The target is the C2 PI3K-type domain of mouse phosphatidylinositol 3-kinase C2 domain-containing subunit gamma.

Target sequence: LQSHLSFTVCSLHNVPETWAHSYKAFSFSCWLTYAGKKLCQVKSCRPLPVTKSFSLLVNWNEIINFPLEIKSLPRESMLVIKLFGIDSATHSTNLLAWTCLPLFPRQESVLGSRLFSVTLQSEPPIEMIAPGVWDGSQPSPLTLQIDFP

Starting nanobody, numbered sequentially along the chain: EVQLVESGGGLVKPGGSLRLSCAASGFTLGDYNMAWFRQAPGKEREFVSKIWVFGDTVYADSVKGRFTISRDNAKNSLYLQMNSLRAEDTAVYYCAREDVETGIGFTIWGQGTLVTVSS

The predicted pose of the binder on its target:
Amino acid sequence: LQSHLSFTVCSLHNVPETWAHSYKAFSFSCWLTYAGKKLCQVKSCRPLPVTKSFSLLVNWNEIINFPLEIKSLPRESMLVIKLFGIDSATHSTNLLAWTCLPLFPRQESVLGSRLFSVTLQSEPPIEMIAPGVWDGSQPSPLTLQIDFP
Amino acid sequence: EVQLVESGGGLVKPGGSLRLSCAASGFTLGDYNMAWFRQAPGKEREFVSKIWVFGDTVYADSVKGRFTISRDNAKNSLYLQMNSLRAEDTAVYYCAREDVETGIGFTIWGQGTLVTVSS
């Protein structure tokens, strides 16, 4: 059987309201890197609009397949994921958030992790209210859910 | 080396049609978001159309319904079919590749091909 790296980028959660007003759709790009070099070509998703349920989210459910055998991946391999907003006026793709996820953290593997959650970094950082302080509102972290089968 | 080379420009009468081509080399065109821009004499470069990796498209309002962006992955080429051409469509047309790694926009450009719409 093929043992190439494959995973699903399922959904983005807790999208800020300001982004929902500024951008008509959201997409991501991802690739693998080792020692500062890409191991394969960039993969991207179809841009999709935010939807509203309990919070603002984007549901891609995009299967990503890389033409790399898992057993040949260096232990220091990183999965880079970048989130983009599609500007309503200019149609340009603006970088909003990102993460660099180790595939083999502490001699383990993220592979086989169903519904793996990662908080994305953004500029400016999405702030959270410290525990024990009440102000009537508290932003939740921008979170990407990934399925590593 | 990464390159984009436009062709297919020329002189055409109002109401006519023209098809522009953009040949890509040094990369697989179908793996990137691609766009057409144009620049009329004395004006700033303006967006014309964009096609995402997945085939979704968007058009500037001024060309909707008249222009169609497409690609042929086997020929590693991008196309712009321009119908019902008008004098205001006269411009140099540029093919561009969007940089989705850094998010700084379109960083790879062709040299342009001139389209002149006149009687």

Every complex described here is a computed model, and every binding outcome is predicted from those models rather than measured.

## Step 1: E98L

E98L, in CDR3, ranks worse than the starting design, which remains the template. The mutation trades a carboxylate for a hydrophobic side chain, but neither version docks reliably, so contacts cannot explain the result.

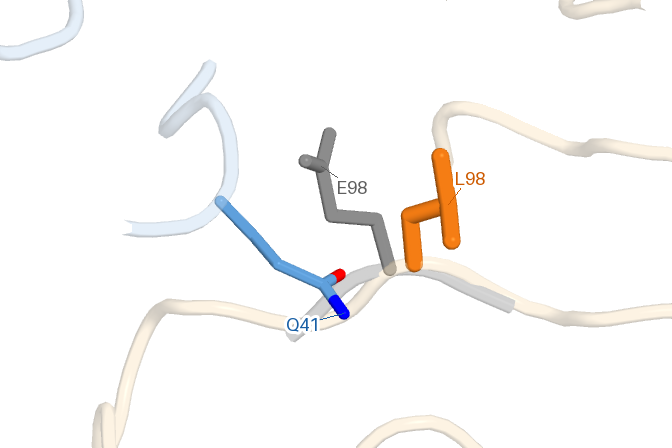
E98L near target Q41, with the old binder overlaid on the new pose, the old side chain gray, the new one orange and target residues blue. Here and below, any dashes link polar atoms that lie close in one sampled model; the text follows the consensus of the predictions, so the two can differ.

## Step 2: E101K

Reversing a CDR3 charge with E101K is predicted to impair binding. An acid may be preferred here, although neither design has a dependable pose to show why.

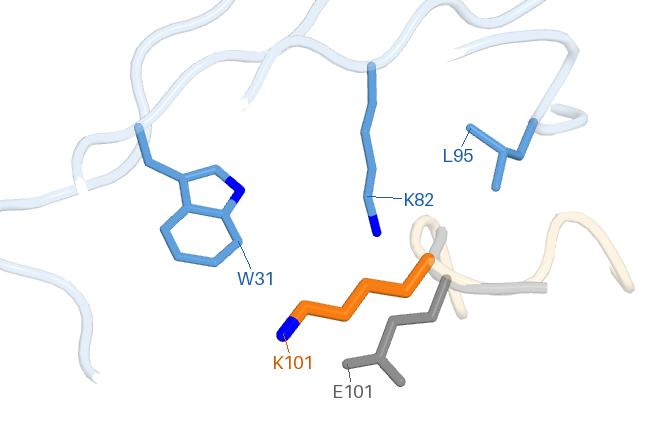
E101K near target W31, K82 and L95, with the binders overlaid.

## Step 3: T102D

T102D gives a poorer predicted binder. It adds negative charge to CDR3, but the nanobody's placement is still uncertain and the cause remains open.

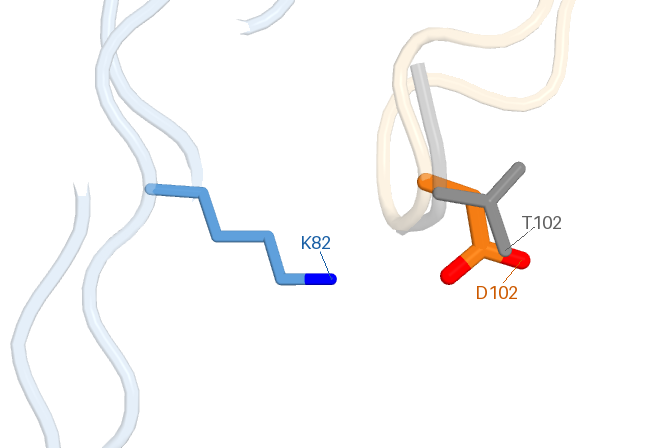
T102D beside target K82.

## Step 4: V100I and F106Y

With V100I and F106Y together in CDR3, the modelled interface improves, and both enter the template. A defined pose emerges in which the larger I100 rests against target V42 and hydrogen bonds through its backbone to target S29. Y106 adds a hydroxyl but has no consistent partner in this model. Since the mutations arrive together, neither can take the credit alone.

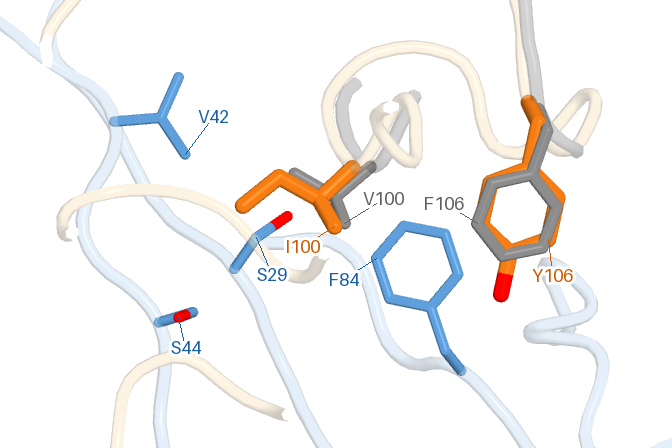
V100I and F106Y with target S29, V42, S44 and F84.

## Step 5: E101W

E101W ranks far worse. In the template, E101 forms a salt bridge with target K38, lies against target W31 and V42, and makes a backbone hydrogen bond to target K82. With tryptophan, the pose becomes unreliable. Like lysine earlier, it cannot supply a negative charge, which suggests that pairing with the target's K38 matters.

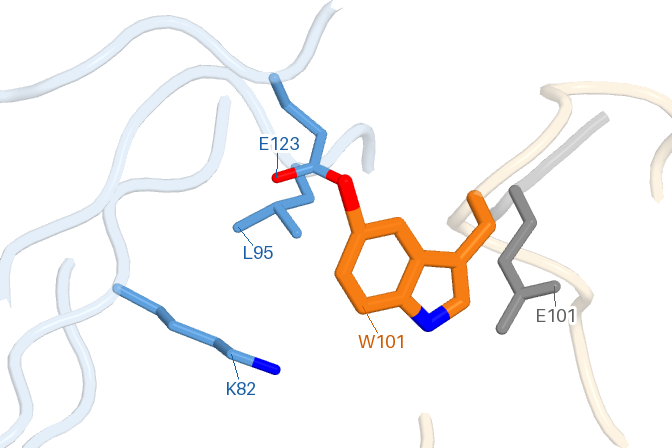
E101W near target K82, L95 and E123, with the binders overlaid.

## Step 6: W52I and V58L

The modelled interface deteriorates sharply with the CDR2 pair W52I and V58L. Beforehand, W52 sits against target P47 and V58 against target H91; afterwards, the nanobody has no clear placement. Aromatic rings stack well on proline, so losing the indole is a plausible cause, but a poor fit of the longer leucine could also contribute.

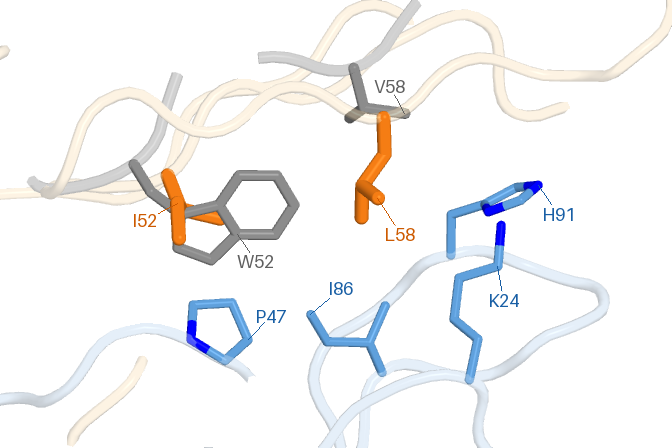
W52I and V58L with target K24, P47, I86 and H91.

## Step 7: I104S

I104S, in CDR3, makes a far better predicted binder and joins the template. Neither residue keeps steady contact with the target, and binder Y32 loses a hydrogen bond to target Q41, so the contacts do not explain the gain. A small polar side chain may simply suit the loop's shape or exposure better.

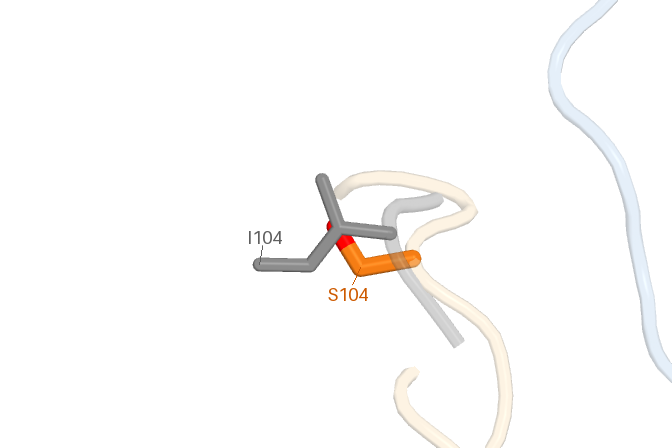
I104S, with no target residue close enough to draw.

## Step 8: F54D

F54D, in CDR2, leaves the ranking about the same and is not kept. F54 lies against target C45 and R46, with a backbone hydrogen bond to the latter, whereas aspartate finds no lasting partner. The pose shifts, separating binder D31, W52 and D56 from target Q41, P47 and R46, respectively. In exchange, binder F47 meets target A89 and binder G103 bonds to the backbone of target L95, which may offset those losses.

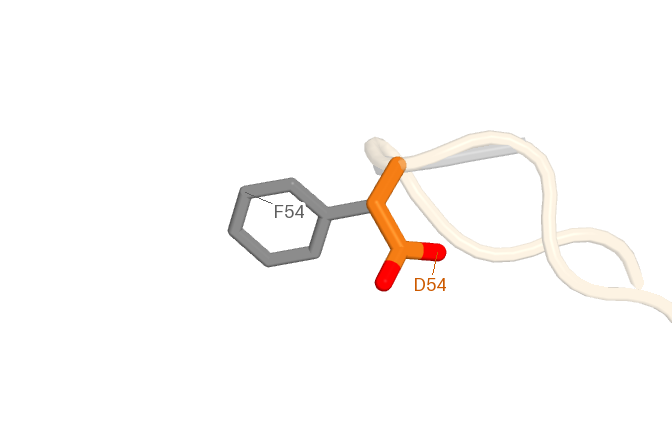
F54D with the binders overlaid and no target residue near enough to draw.

## Step 9: D56E

Lengthening a CDR2 acid with D56E ranks worse. Glutamate keeps the salt bridge to target R46 and adds packing against it, while binder Y32 and F54 gain contacts with target Q41 and E62. However, framework residues F37 and F47 lose their packing against target T90, as does binder K50 against target H91. The extra reach seems to cost fit elsewhere.

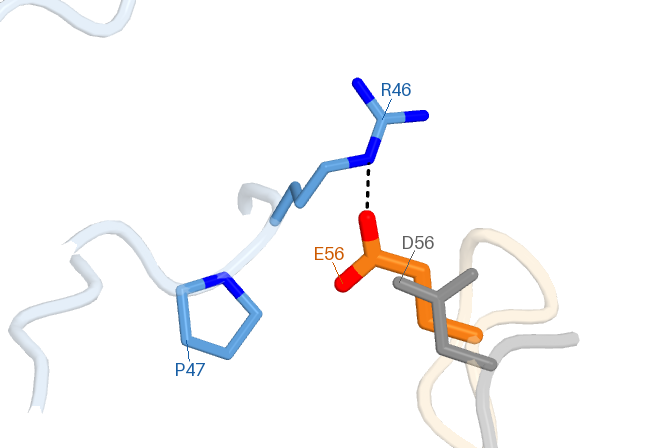
D56E beside target R46 and P47.

## Step 10: E98D

Shortening a CDR3 acid with E98D is predicted to improve binding, and the template takes it on. Aspartate retains the hydrogen bonds to the side chain and backbone of target T93, though it gives up packing against target S92, and binder E101 leaves target W31. Binder G103 and G105 gain backbone-to-backbone hydrogen bonds with target L95 and T93. The shorter side chain probably lets the loop pair more closely with this strand.

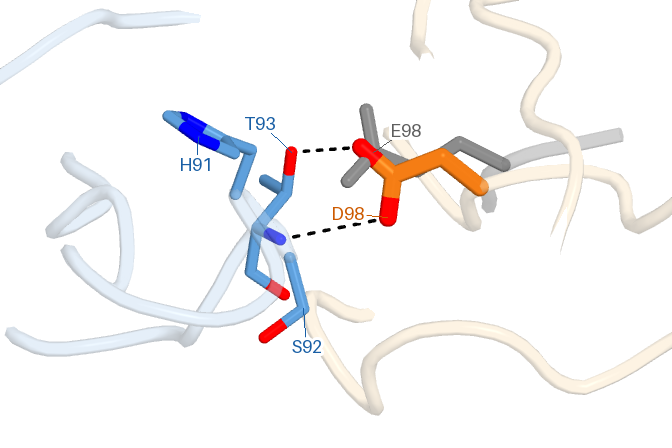
E98D beside target H91, S92 and T93.

## Step 11: F54D and T102Y

Combining F54D with T102Y yields a much poorer predicted binder. The template's F54 covers target C45, R46 and P47, while its T102 only grazes target K82, F84 and L95. The double mutant cannot be placed with confidence. Lost packing in CDR2, added bulk in CDR3 or both could be responsible.

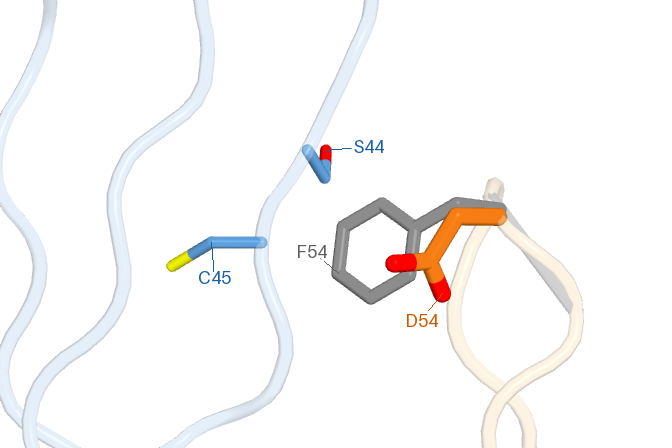
F54D near target S44 and C45, with the binders overlaid.

## Step 12: F54N and D56S

F54N with D56S ranks far below the template. Asparagine only brushes target C45 and R46, where the ring had packed, and serine drops the salt bridge to R46. Binder I100 and E101 also lose contacts with target S29 and V42. Gains elsewhere, including a hydrogen bond from binder D31 to target Q41, apparently cannot compensate.

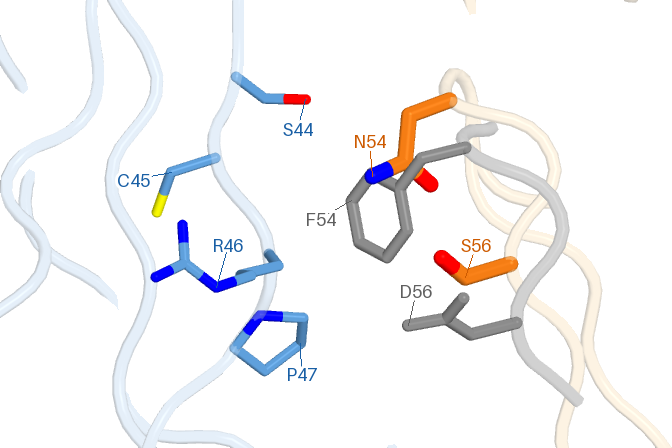
F54N and D56S with target S44, C45, R46 and P47.

## Step 13: D56Y

D56Y is predicted to impair binding severely. Tyrosine leans on target P47 but forfeits the salt bridge with target R46, and binder Y106 loses its hydrogen bond to the backbone of target H91. Despite new contacts from binder D31, D98 and D99, packing appears a poor substitute for the charge pair.

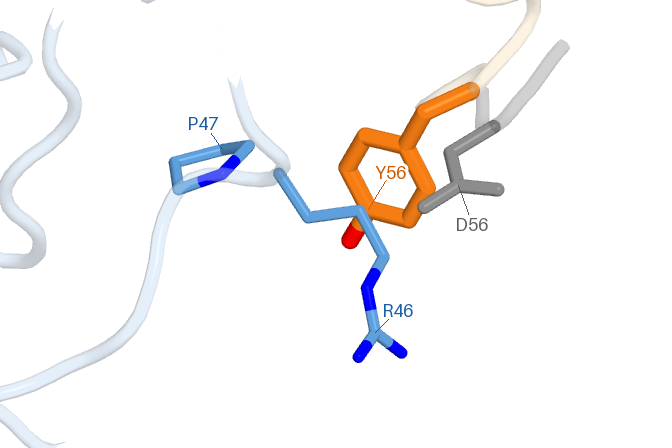
D56Y beside target R46 and P47.

## Step 14: V53D

V53D, in CDR2, probably ranks worse, so the template stands. Aspartate turns a glancing contact with target S44 into a hydrogen bond, but the bond between binder Y106 and target H91 again disappears. The new bond may not repay the cost of stripping water from a charged group.

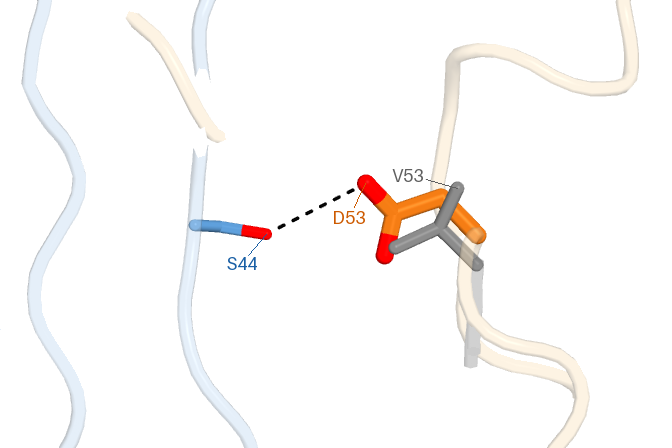
V53D beside target S44.

## Step 15: Y106H

Under Y106H, the modelled interface deteriorates greatly. In the current template, Y106 hydrogen bonds to the backbone of target T90 and H91 and nestles against target T90 and S92. Histidine leaves no trustworthy pose, perhaps because its smaller ring can neither reach those backbone groups nor cover the same surface.

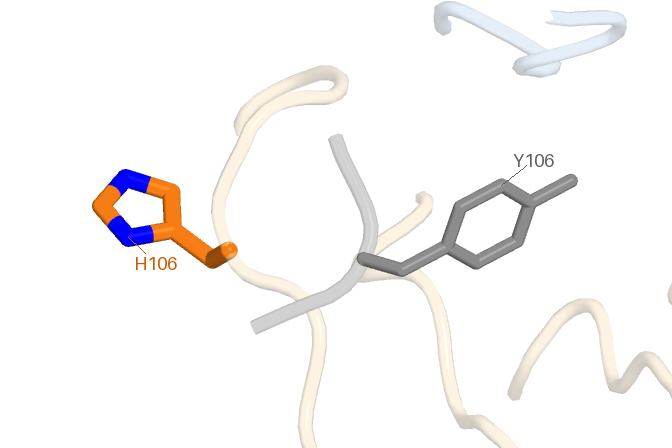
Y106H with the binders overlaid and no target residue within drawing range.

## Step 16: F54D

On the present template, F54D alone ranks far worse. The ring's packing against target C45, R46 and P47 dwindles to a light touch on R46. Binder D56 loses its salt bridge, and binder D31 and I100 lose contacts with target Q41 and S29.

The same mutation was roughly neutral before E98D. One reading is that the template now already has the G103 backbone bond, so gaining it can no longer offset the damage. A mutation's effect can depend on the sequence around it.

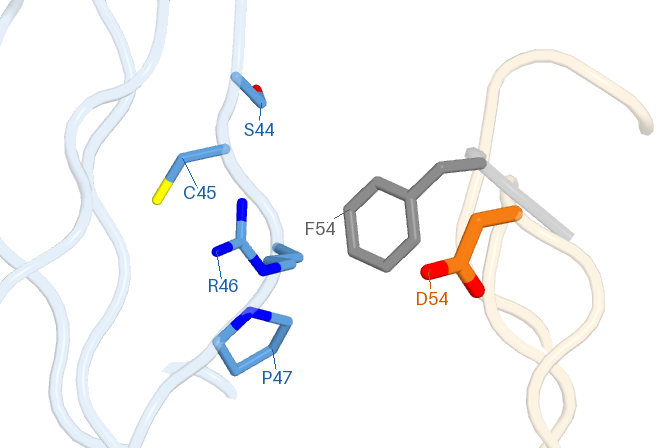
F54D with target S44, C45, R46 and P47.

## Step 17: G103R

G103R, in CDR3, produces a far poorer predicted binder. Glycine's backbone bond to target L95 vanishes, and arginine makes no stable contact in return. Other hydrogen bonds form, but binder E101 loses its salt bridge to target K38 and binder Y106 its bond to target H91. Glycine's small size and flexibility likely allow the loop to lie along the strand.

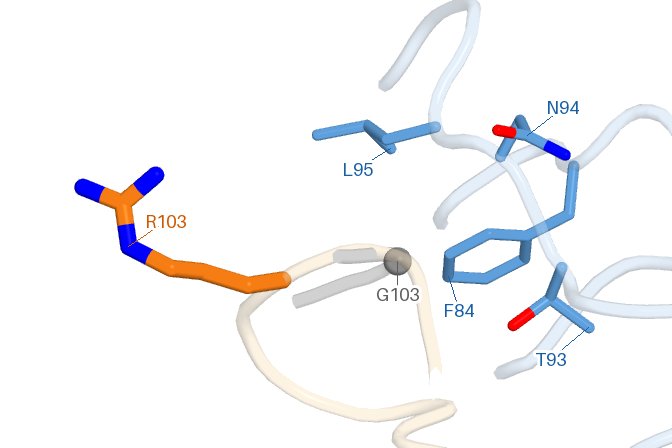
G103R near target F84, T93, N94 and L95.

## Step 18: Y106F

Removing a hydroxyl with Y106F ranks worse. Phenylalanine still provides packing, against target H91 and S92, but cannot hydrogen bond to the backbone of target T90 and H91. The penalty is smaller than with histidine, suggesting that both the six-membered ring and its hydroxyl contribute in this template.

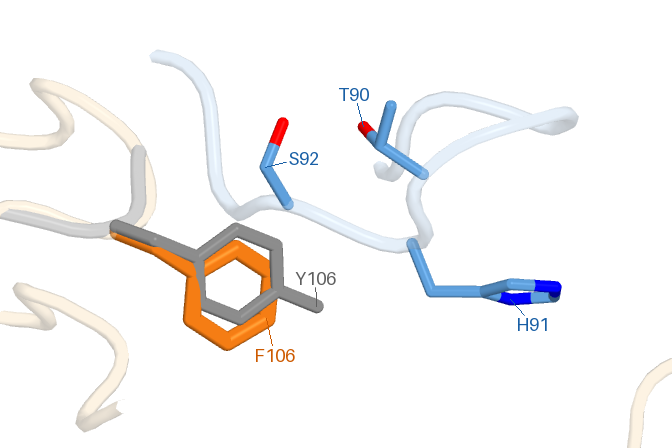
Y106F beside target T90, H91 and S92.

## The resulting design

The best design is the template from step 10, carrying E98D, V100I, I104S and F106Y. It ranks far better than the start, and its interface is predicted with moderate confidence.

Final sequence: EVQLVESGGGLVKPGGSLRLSCAASGFTLGDYNMAWFRQAPGKEREFVSKIWVFGDTVYADSVKGRFTISRDNAKNSLYLQMNSLRAEDTAVYYCARDDIETGSGYTIWGQGTLVTVSS

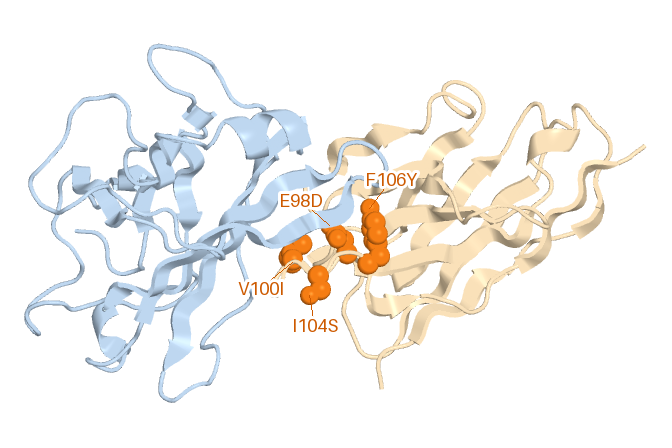
The whole final complex, with the target pale blue, the binder pale orange and side chains that differ from the start as orange spheres.

## What this target wants

The predictions favor a CDR3 that hydrogen bonds along the target from T90 to L95. That calls for a short acid at binder position 98, glycines at 103 and 105 for backbone pairing, and tyrosine at 106. They also favor E101 opposite target K38, and serine over isoleucine at 104. Binder I100 bonds to target S29 through its backbone, though its side chain's own contribution is untested.

In CDR2, the models prefer aromatic W52 and F54 against the target loop from C45 to P47, with aspartate at 56 facing target R46. Binder F37, F47, K50 and V58 add packing around target T90 and H91.

The predictions disfavor replacing the acids at binder positions 56 and 101, lengthening those at 56 and 98, putting a bulky residue at 103, or trimming Y106. In the final design, they also weigh against a small polar residue at 54 and probably against an acid at 53.